The binder covered a mostly helical surface of a 4-vinyl reductase (4VR) domain-containing protein from the Parcubacteria group. A stretch of exposed hydrophobic side chains ran across this surface, bordered by charged and polar ones.

Target sequence: MDLKKEAQNLKKAKGNVRGEGILTDVEYVRLKKGEKGVMLVEKKMNELGCSIKFSEIKSMEWYPVWWDVLKILVIMDLFSWNEKDIFEMANFSPKISFLVKVLVKYFITIKKSFEQSPKYWRQHFDFGELEAYEFSEKEKKMVFRVKNYNIHPVMCTVFAGYFLRIAQFVVKSKKVDIEETKCVYKKDSYHEYVIRWE

Starting design, a 76-residue minibinder: GKKQKKELLKFIFIEFEKALEYFKKNGLSSDEFADYLDFELDTFKTLYFDDDDDDGIDFLDEIKEIAKYVVKEFDE

Structure prediction before any mutation:
Amino acid sequence: MDLKKEAQNLKKAKGNVRGEGILTDVEYVRLKKGEKGVMLVEKKMNELGCSIKFSEIKSMEWYPVWWDVLKILVIMDLFSWNEKDIFEMANFSPKISFLVKVLVKYFITIKKSFEQSPKYWRQHFDFGELEAYEFSEKEKKMVFRVKNYNIHPVMCTVFAGYFLRIAQFVVKSKKVDIEETKCVYKKDSYHEYVIRWE
Amino acid sequence: GKKQKKELLKFIFIEFEKALEYFKKNGLSSDEFADYLDFELDTFKTLYFDDDDDDGIDFLDEIKEIAKYVVKEFDE
């Protein structure tokens, strides 16, 4: 992977992400590689022209989205992590699993959670759109579409892992699956994810 | 209702205690824990309460007081 080339391309990206989106991956790295691993990622980011200090990132603040995507690519390169590893990192969400898991499980129907998912997107991104396209209780299926997010192909895997974790939280089933059925990098107009449970 | 609200607040307290234990076990600071709880509460407010829902706002204030208590417990 040519990280210098990737960083130059990513710097052209517009839009912002909430600091929580950055910090949850940093926490995963801390869990898997220790504080030393977190320091290596931060150092590499700075060498590539991203002036970031993870200890100063606040969950509620907005940061350039290219910082978030570059962080993921740096993590992959430094630790030789493949697509499965990035899926698992995106599926890691201890902060979401404690409070939101509790509240959604006990007060919010699965249909309500589906309907509110565009607001959840806006909580994390100030651009692009998550569309709650189709919900079927009978078929045990939800369909989501990500529109106007086209930063890097790695994000297809990241969104799949992330959406699966949220679905696992709200669906209250032991078996939940996700598949990306449309992809901008396969010449579709948007990304589409189908979630099914048992 | 009033009974259901009490049971929810008790359950929220238990889950915040679990989150506190997770943060301590993984070496995270009380500032990081407080920052996490702020985001979680704002996310919940954004997803499930309308701006003009006074009853919802009062309930969120009670949850925030629990969060403040648990954050103080982190440092003890």

All structures here were modelled, so every effect on binding is a prediction and not a measurement. Changes were made only to the binder, each time starting from the current lead, the best design up to that point.

Against the starting design, F11E+E40I was predicted to leave binding about the same. In the binder's first helix, Glu11 kept the old phenylalanine's contact with target Val102 but lost Tyr106. In its second helix, Ile40 lay against target Leu99 as glutamate had, so extra hydrophobicity brought no evident benefit.

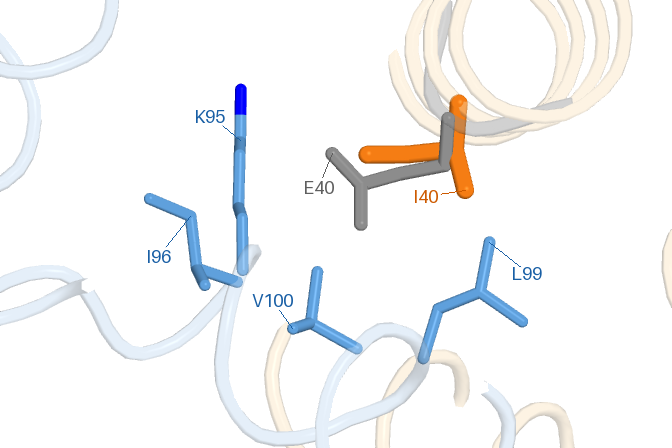
E40I near target Leu99 and Val100, with the old side chain gray, the new one orange and target residues blue. Throughout, dashed lines are the polar contacts of just the one model drawn; only those that persist from model to model count as bonds in the text.

The predicted binding call for F16M+E40H was no change. Met16, in the first helix, preserved the contact with target Leu99, while His40 left it to touch Val100 and hydrogen-bond to Glu20. Binder Tyr48 lost its contacts with target Lys112 and Ser113, perhaps offsetting the new bond.

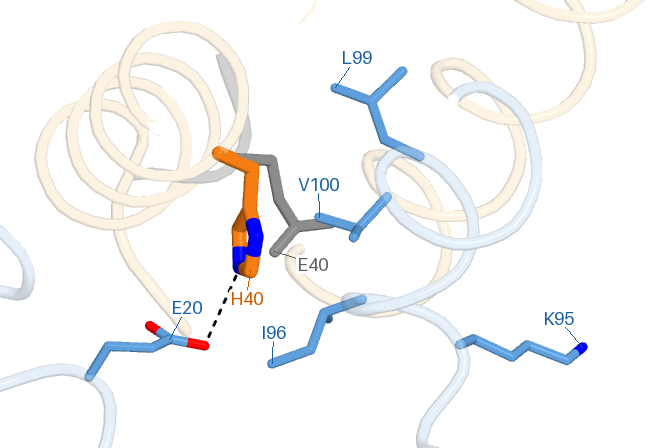
E40H with target Glu20, Leu99 and Val100.

In silico, the affinity of Q4I+N26K+T43S declined, and the binder had no reliable placement. Binder Gln4 had touched target Phe107, and Thr43 had rested against Tyr120 and hydrogen-bonded to Gln123. Lys26 put a positive charge near target Arg30, a possible source of repulsion, but the three effects could not be separated.

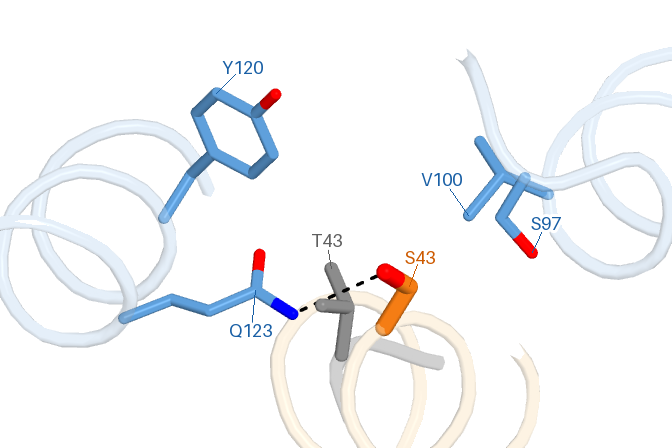
T43S with target Tyr120 and Gln123.

The Y22F+T46V variant was modelled to engage the target more strongly and became the current lead. Each change removed a hydroxyl. The ring at binder position 22 moved from target Pro94 and Phe98 to Phe92, a nonpolar neighbor that plausibly suited it. Val46, in the second helix, only grazed target Lys119 and Gln123, as threonine had. Neither change was tested alone.

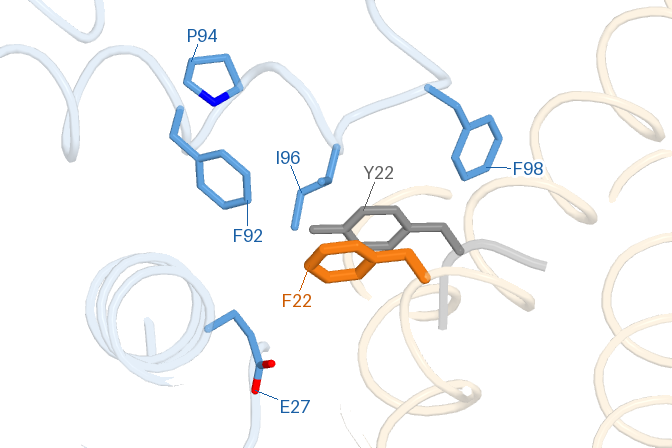
Y22F with target Phe92, Pro94 and Phe98.

Per the model, Y36T+L41F probably lowered affinity. In the current lead, binder Tyr36 had reached from the second helix to hydrogen-bond to the backbone of target Ile96 and lean on Phe98. The shorter threonine touched only Lys95. Phe41 made firmer contact with target Leu99 than leucine had, but apparently too little to compensate.

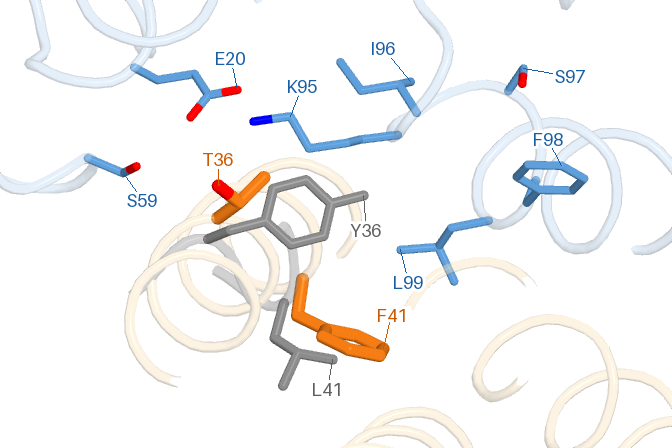
Y36T+L41F with target Lys95, Ile96, Phe98 and Leu99.

What E15K+F59Y did to predicted binding was reduce it sharply, leaving no dependable arrangement of the complex. Binder Glu15 had formed a salt bridge with target Lys101, so lysine probably turned attraction into repulsion. Tyr59 also added a hydroxyl to a third-helix ring that had lain against target Phe107, and may have shared the blame.

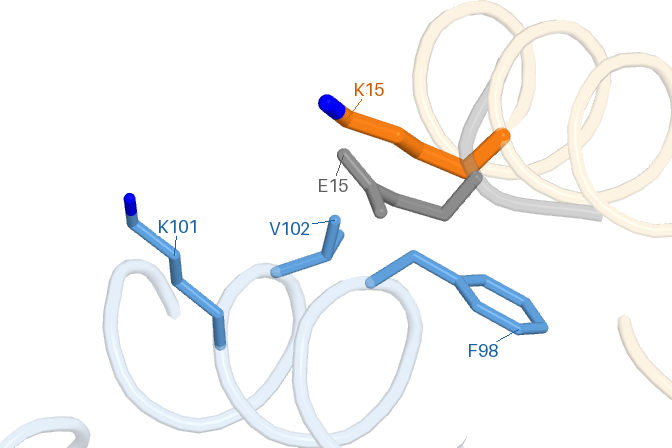
E15K with target Phe98, Lys101 and Val102.

L28A+T43V was predicted to make the binder neither better nor poorer. Shortening the binder's loop residue 28 removed its contact with target Glu27, which binder Phe23 picked up. Val43, similar in shape to threonine, still fitted against target Tyr120 and Gln123. Binder residues 42 and 43 both lost their hydrogen bonds to Gln123, suggesting that shape mattered more here than those bonds.

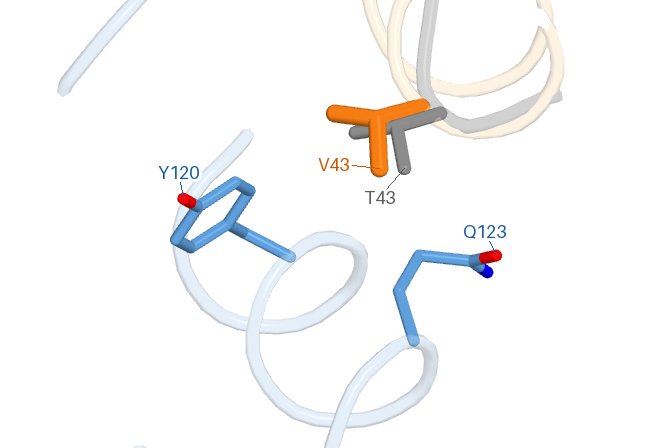
T43V with target Tyr120 and Gln123.

For Y36R+Y48F, the computed call was a gain, and both changes were carried forward. Binder Arg36 traded tyrosine's backbone hydrogen bond and Phe98 contact for packing against target Glu20 and Ile96, bringing a long, positive side chain beside an acid. At the end of the second helix, Phe48 kept target Leu103 and Ile108, natural partners for a nonpolar ring, while losing Gln116.

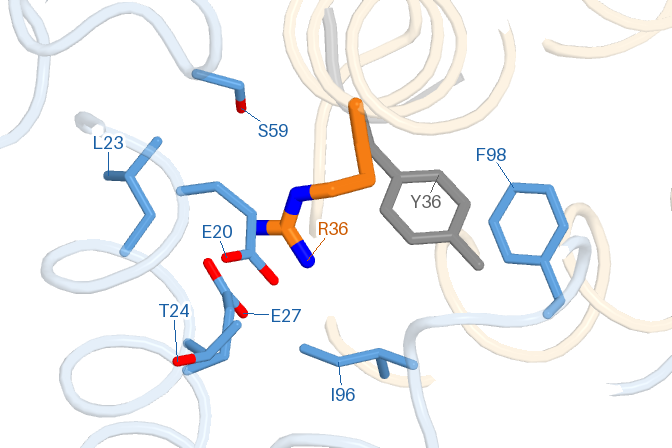
Y36R with target Glu20, Ile96 and Phe98.

The modelled affinity of F11E+D42E was on par with the current lead. Binder Glu11 gave up the ring's contacts with target Val102 and Lys105 but hydrogen-bonded to Tyr106. Glu42 stayed against target Met60 and lost aspartate's bond to Gln123. Polar contacts were thus exchanged with no net benefit.

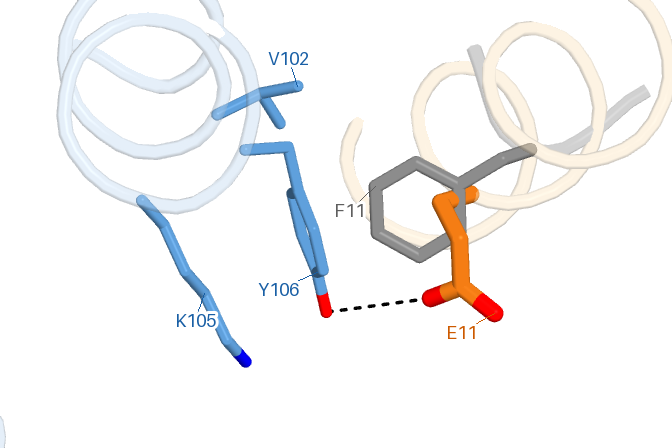
F11E with target Val102, Lys105 and Tyr106.

F39W+L47Y was expected to engage the target less strongly. Binder Trp39 touched the same target residues as phenylalanine: Arg18, Glu20, Ser59, Met60, Gln123 and His124. Tyr47 kept target Tyr120 and reached Ile108 and Ser113, but lost Lys119 and the backbone hydrogen bond to Gln116. Several first-helix contacts also disappeared, so the added bulk may have disturbed how the binder sat.

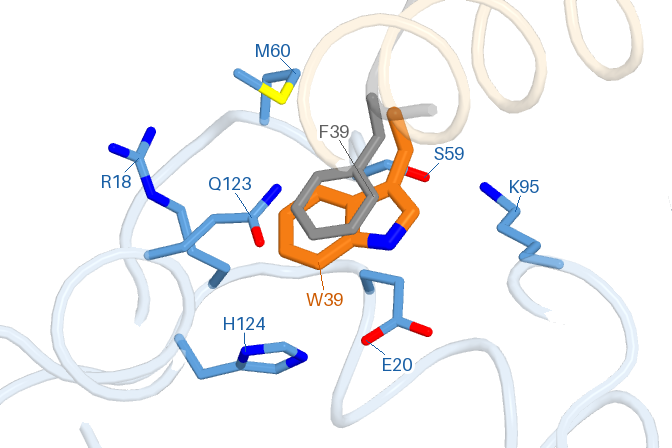
F39W with target Arg18, Glu20, Ser59, Met60, Gln123 and His124.

According to the model, I12Q+D38N probably cut affinity severely. Binder Ile12 had lain against target Val102. Gln12 instead touched Leu103 and hydrogen-bonded to the backbone of Leu99, while Asn38 lost aspartate's faint contact with Met60. The binder shifted, and its Phe16 and Ala19 came away from target Phe98. A polar amide on this hydrophobic stretch was a plausible cause, despite its new bond.

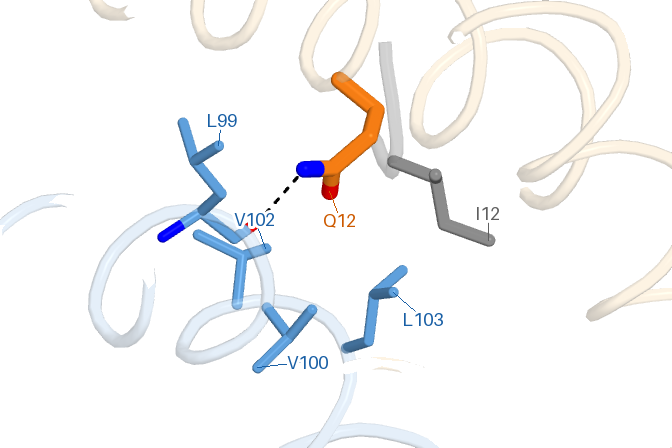
I12Q with target Leu99, Val102 and Leu103.

The predicted effect of L8N+D38E on binding was essentially nothing. Binder Leu8 had rested on target Tyr106 and Phe107; asparagine kept Phe107 and hydrogen-bonded to the backbone of Tyr106. The longer Glu38 settled against target Met60. Position 8, near the start of the first helix, seemed not to need a large hydrophobic side chain.

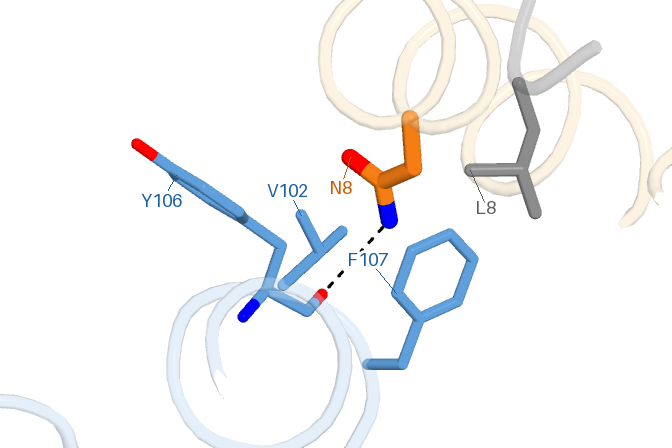
L8N with target Tyr106 and Phe107.

F48Y+D61E was predicted to leave binding unchanged. With its hydroxyl restored, the binder's ring at 48 moved from target Leu103 and Ile108 to Phe107. Position 61, in the third helix, had no lasting target contact with either acid. This tolerance hinted that the earlier Y36R+Y48F gain owed more to arginine.

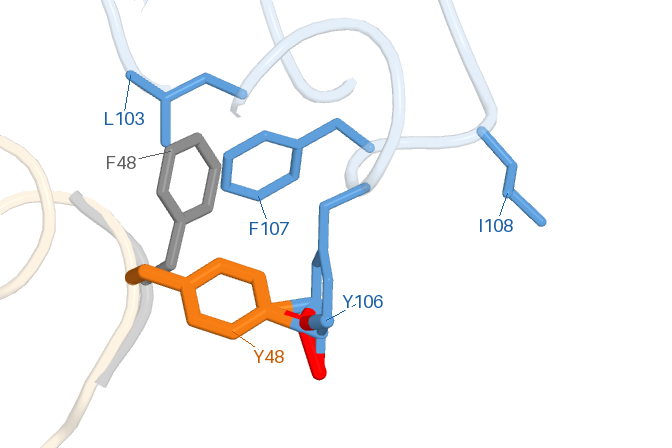
F48Y with target Leu103, Phe107 and Ile108.

The computed verdict on F44D+L47V+F48G was a large loss, with no trustworthy binding mode. Binder Phe44 had covered target Leu99, Leu103 and Phe107, Leu47 had met Lys119 and Tyr120, and Phe48 had met Leu103 and Ile108. Together the changes stripped away hydrophobic bulk and set a charge against a nonpolar patch, while glycine may also have loosened the helix.

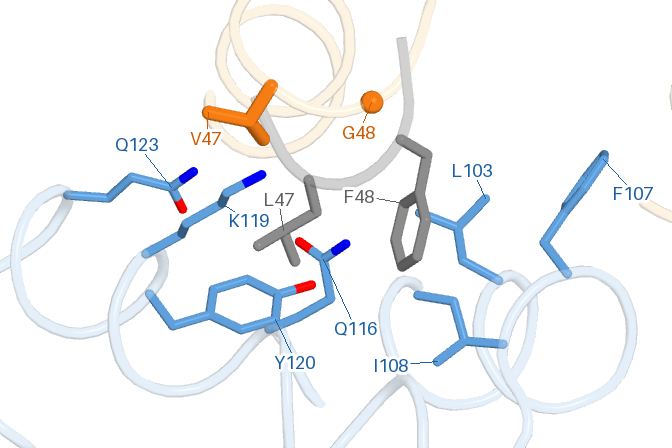
L47V+F48G with target Leu103, Ile108, Lys119 and Tyr120.

In silico, affinity fell steeply with L8F+F23I+F39H, and the binder could not be placed with confidence. Binder Phe23 had lacked a consistent target contact, whereas Phe39 had occupied the site between target Met60 and His124. The smaller, more polar histidine may have filled it poorly, though Phe8 could also have crowded target Tyr106 and Phe107.

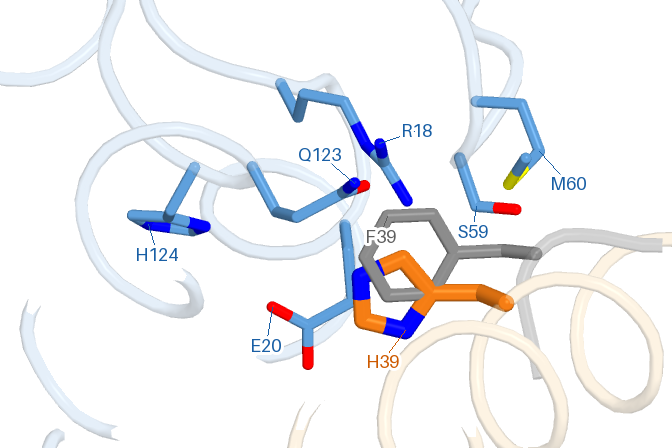
F39H with target Arg18, Glu20, Met60, Gln123 and His124.

F11E+N26L was modelled to bind more strongly and became the current lead. Binder Glu11 retained only target Tyr106. At the end of the first helix, Asn26 had just brushed target Arg30 and Leu31, whereas leucine nestled against both and Glu27. Since F11E had appeared in two neutral designs, this nonpolar packing was the likelier source of the gain, though N26L was never tried alone.

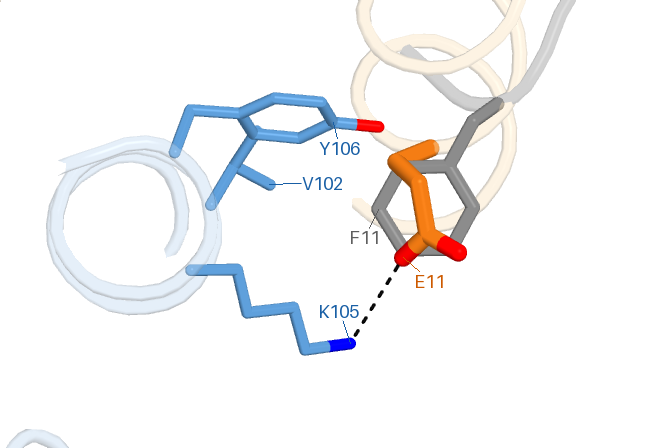
F11E with target Val102, Lys105 and Tyr106.

Per the model, E7A+L8A+E32R probably boosted affinity, and all three changes were kept. Binder Ala7 touched target Tyr106, where glutamate had made no lasting contact, and Ala8 exchanged Val102 for Phe107 while keeping Tyr106. In the second helix, Glu32 had lacked a steady partner, but arginine formed salt bridges with target Glu20 and Glu27 and lay against Leu23. Both closer packing and complementary charge may have contributed.

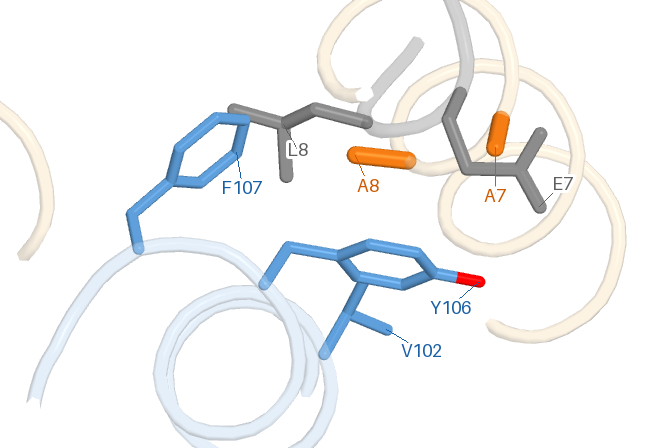
E7A+L8A with target Val102, Tyr106 and Phe107.

That design was the best overall, with a confidently modelled interface and far better predicted binding than the start. It carried E7A+L8A+F11E+Y22F+N26L+E32R+Y36R+T46V+Y48F.

Final sequence: GKKQKKAALKEIFIEFEKALEFFKKLGLSSDRFADRLDFELDTFKVLFFDDDDDDGIDFLDEIKEIAKYVVKEFDE

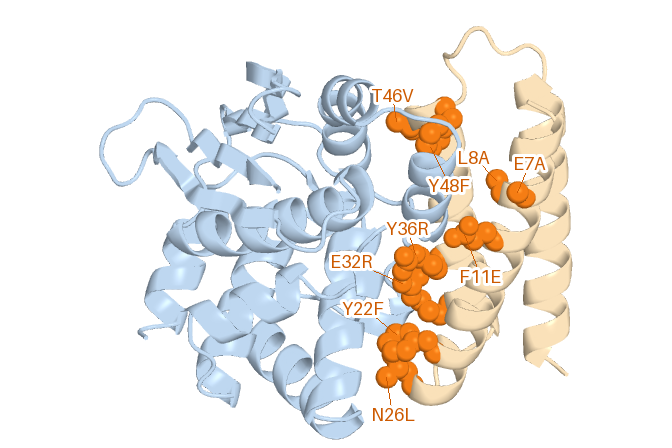
The final complex, with the target pale blue, the binder pale orange and the changed side chains as orange spheres.

Although changes were always tested in groups, the predictions favored hydrophobic cover for the target's stretch from Phe98 to Ile108, supplied by binder Ile12, Phe16, Phe44, Phe59 and an aromatic ring at 48. They also favored binder Phe39 between target Met60 and His124, threonine or valine at 43 and leucine at 47 against Tyr120, Phe22 beside Phe92, and Leu26 beside Leu31. Alanines at binder positions 7 and 8 suited target Tyr106 and Phe107.

Around these contacts, the predictions favored complementary charge: binder Arg32 and Arg36 at the acidic patch of target Glu20 and Glu27, and binder Glu15 facing Lys101. Binder positions 11 and 40 tolerated both polar and nonpolar side chains. They argued against combinations that put lysine at 15 or 26, introduced polarity at 12 or 44, shortened 36, resized 39 or 47, or removed the ring at 48.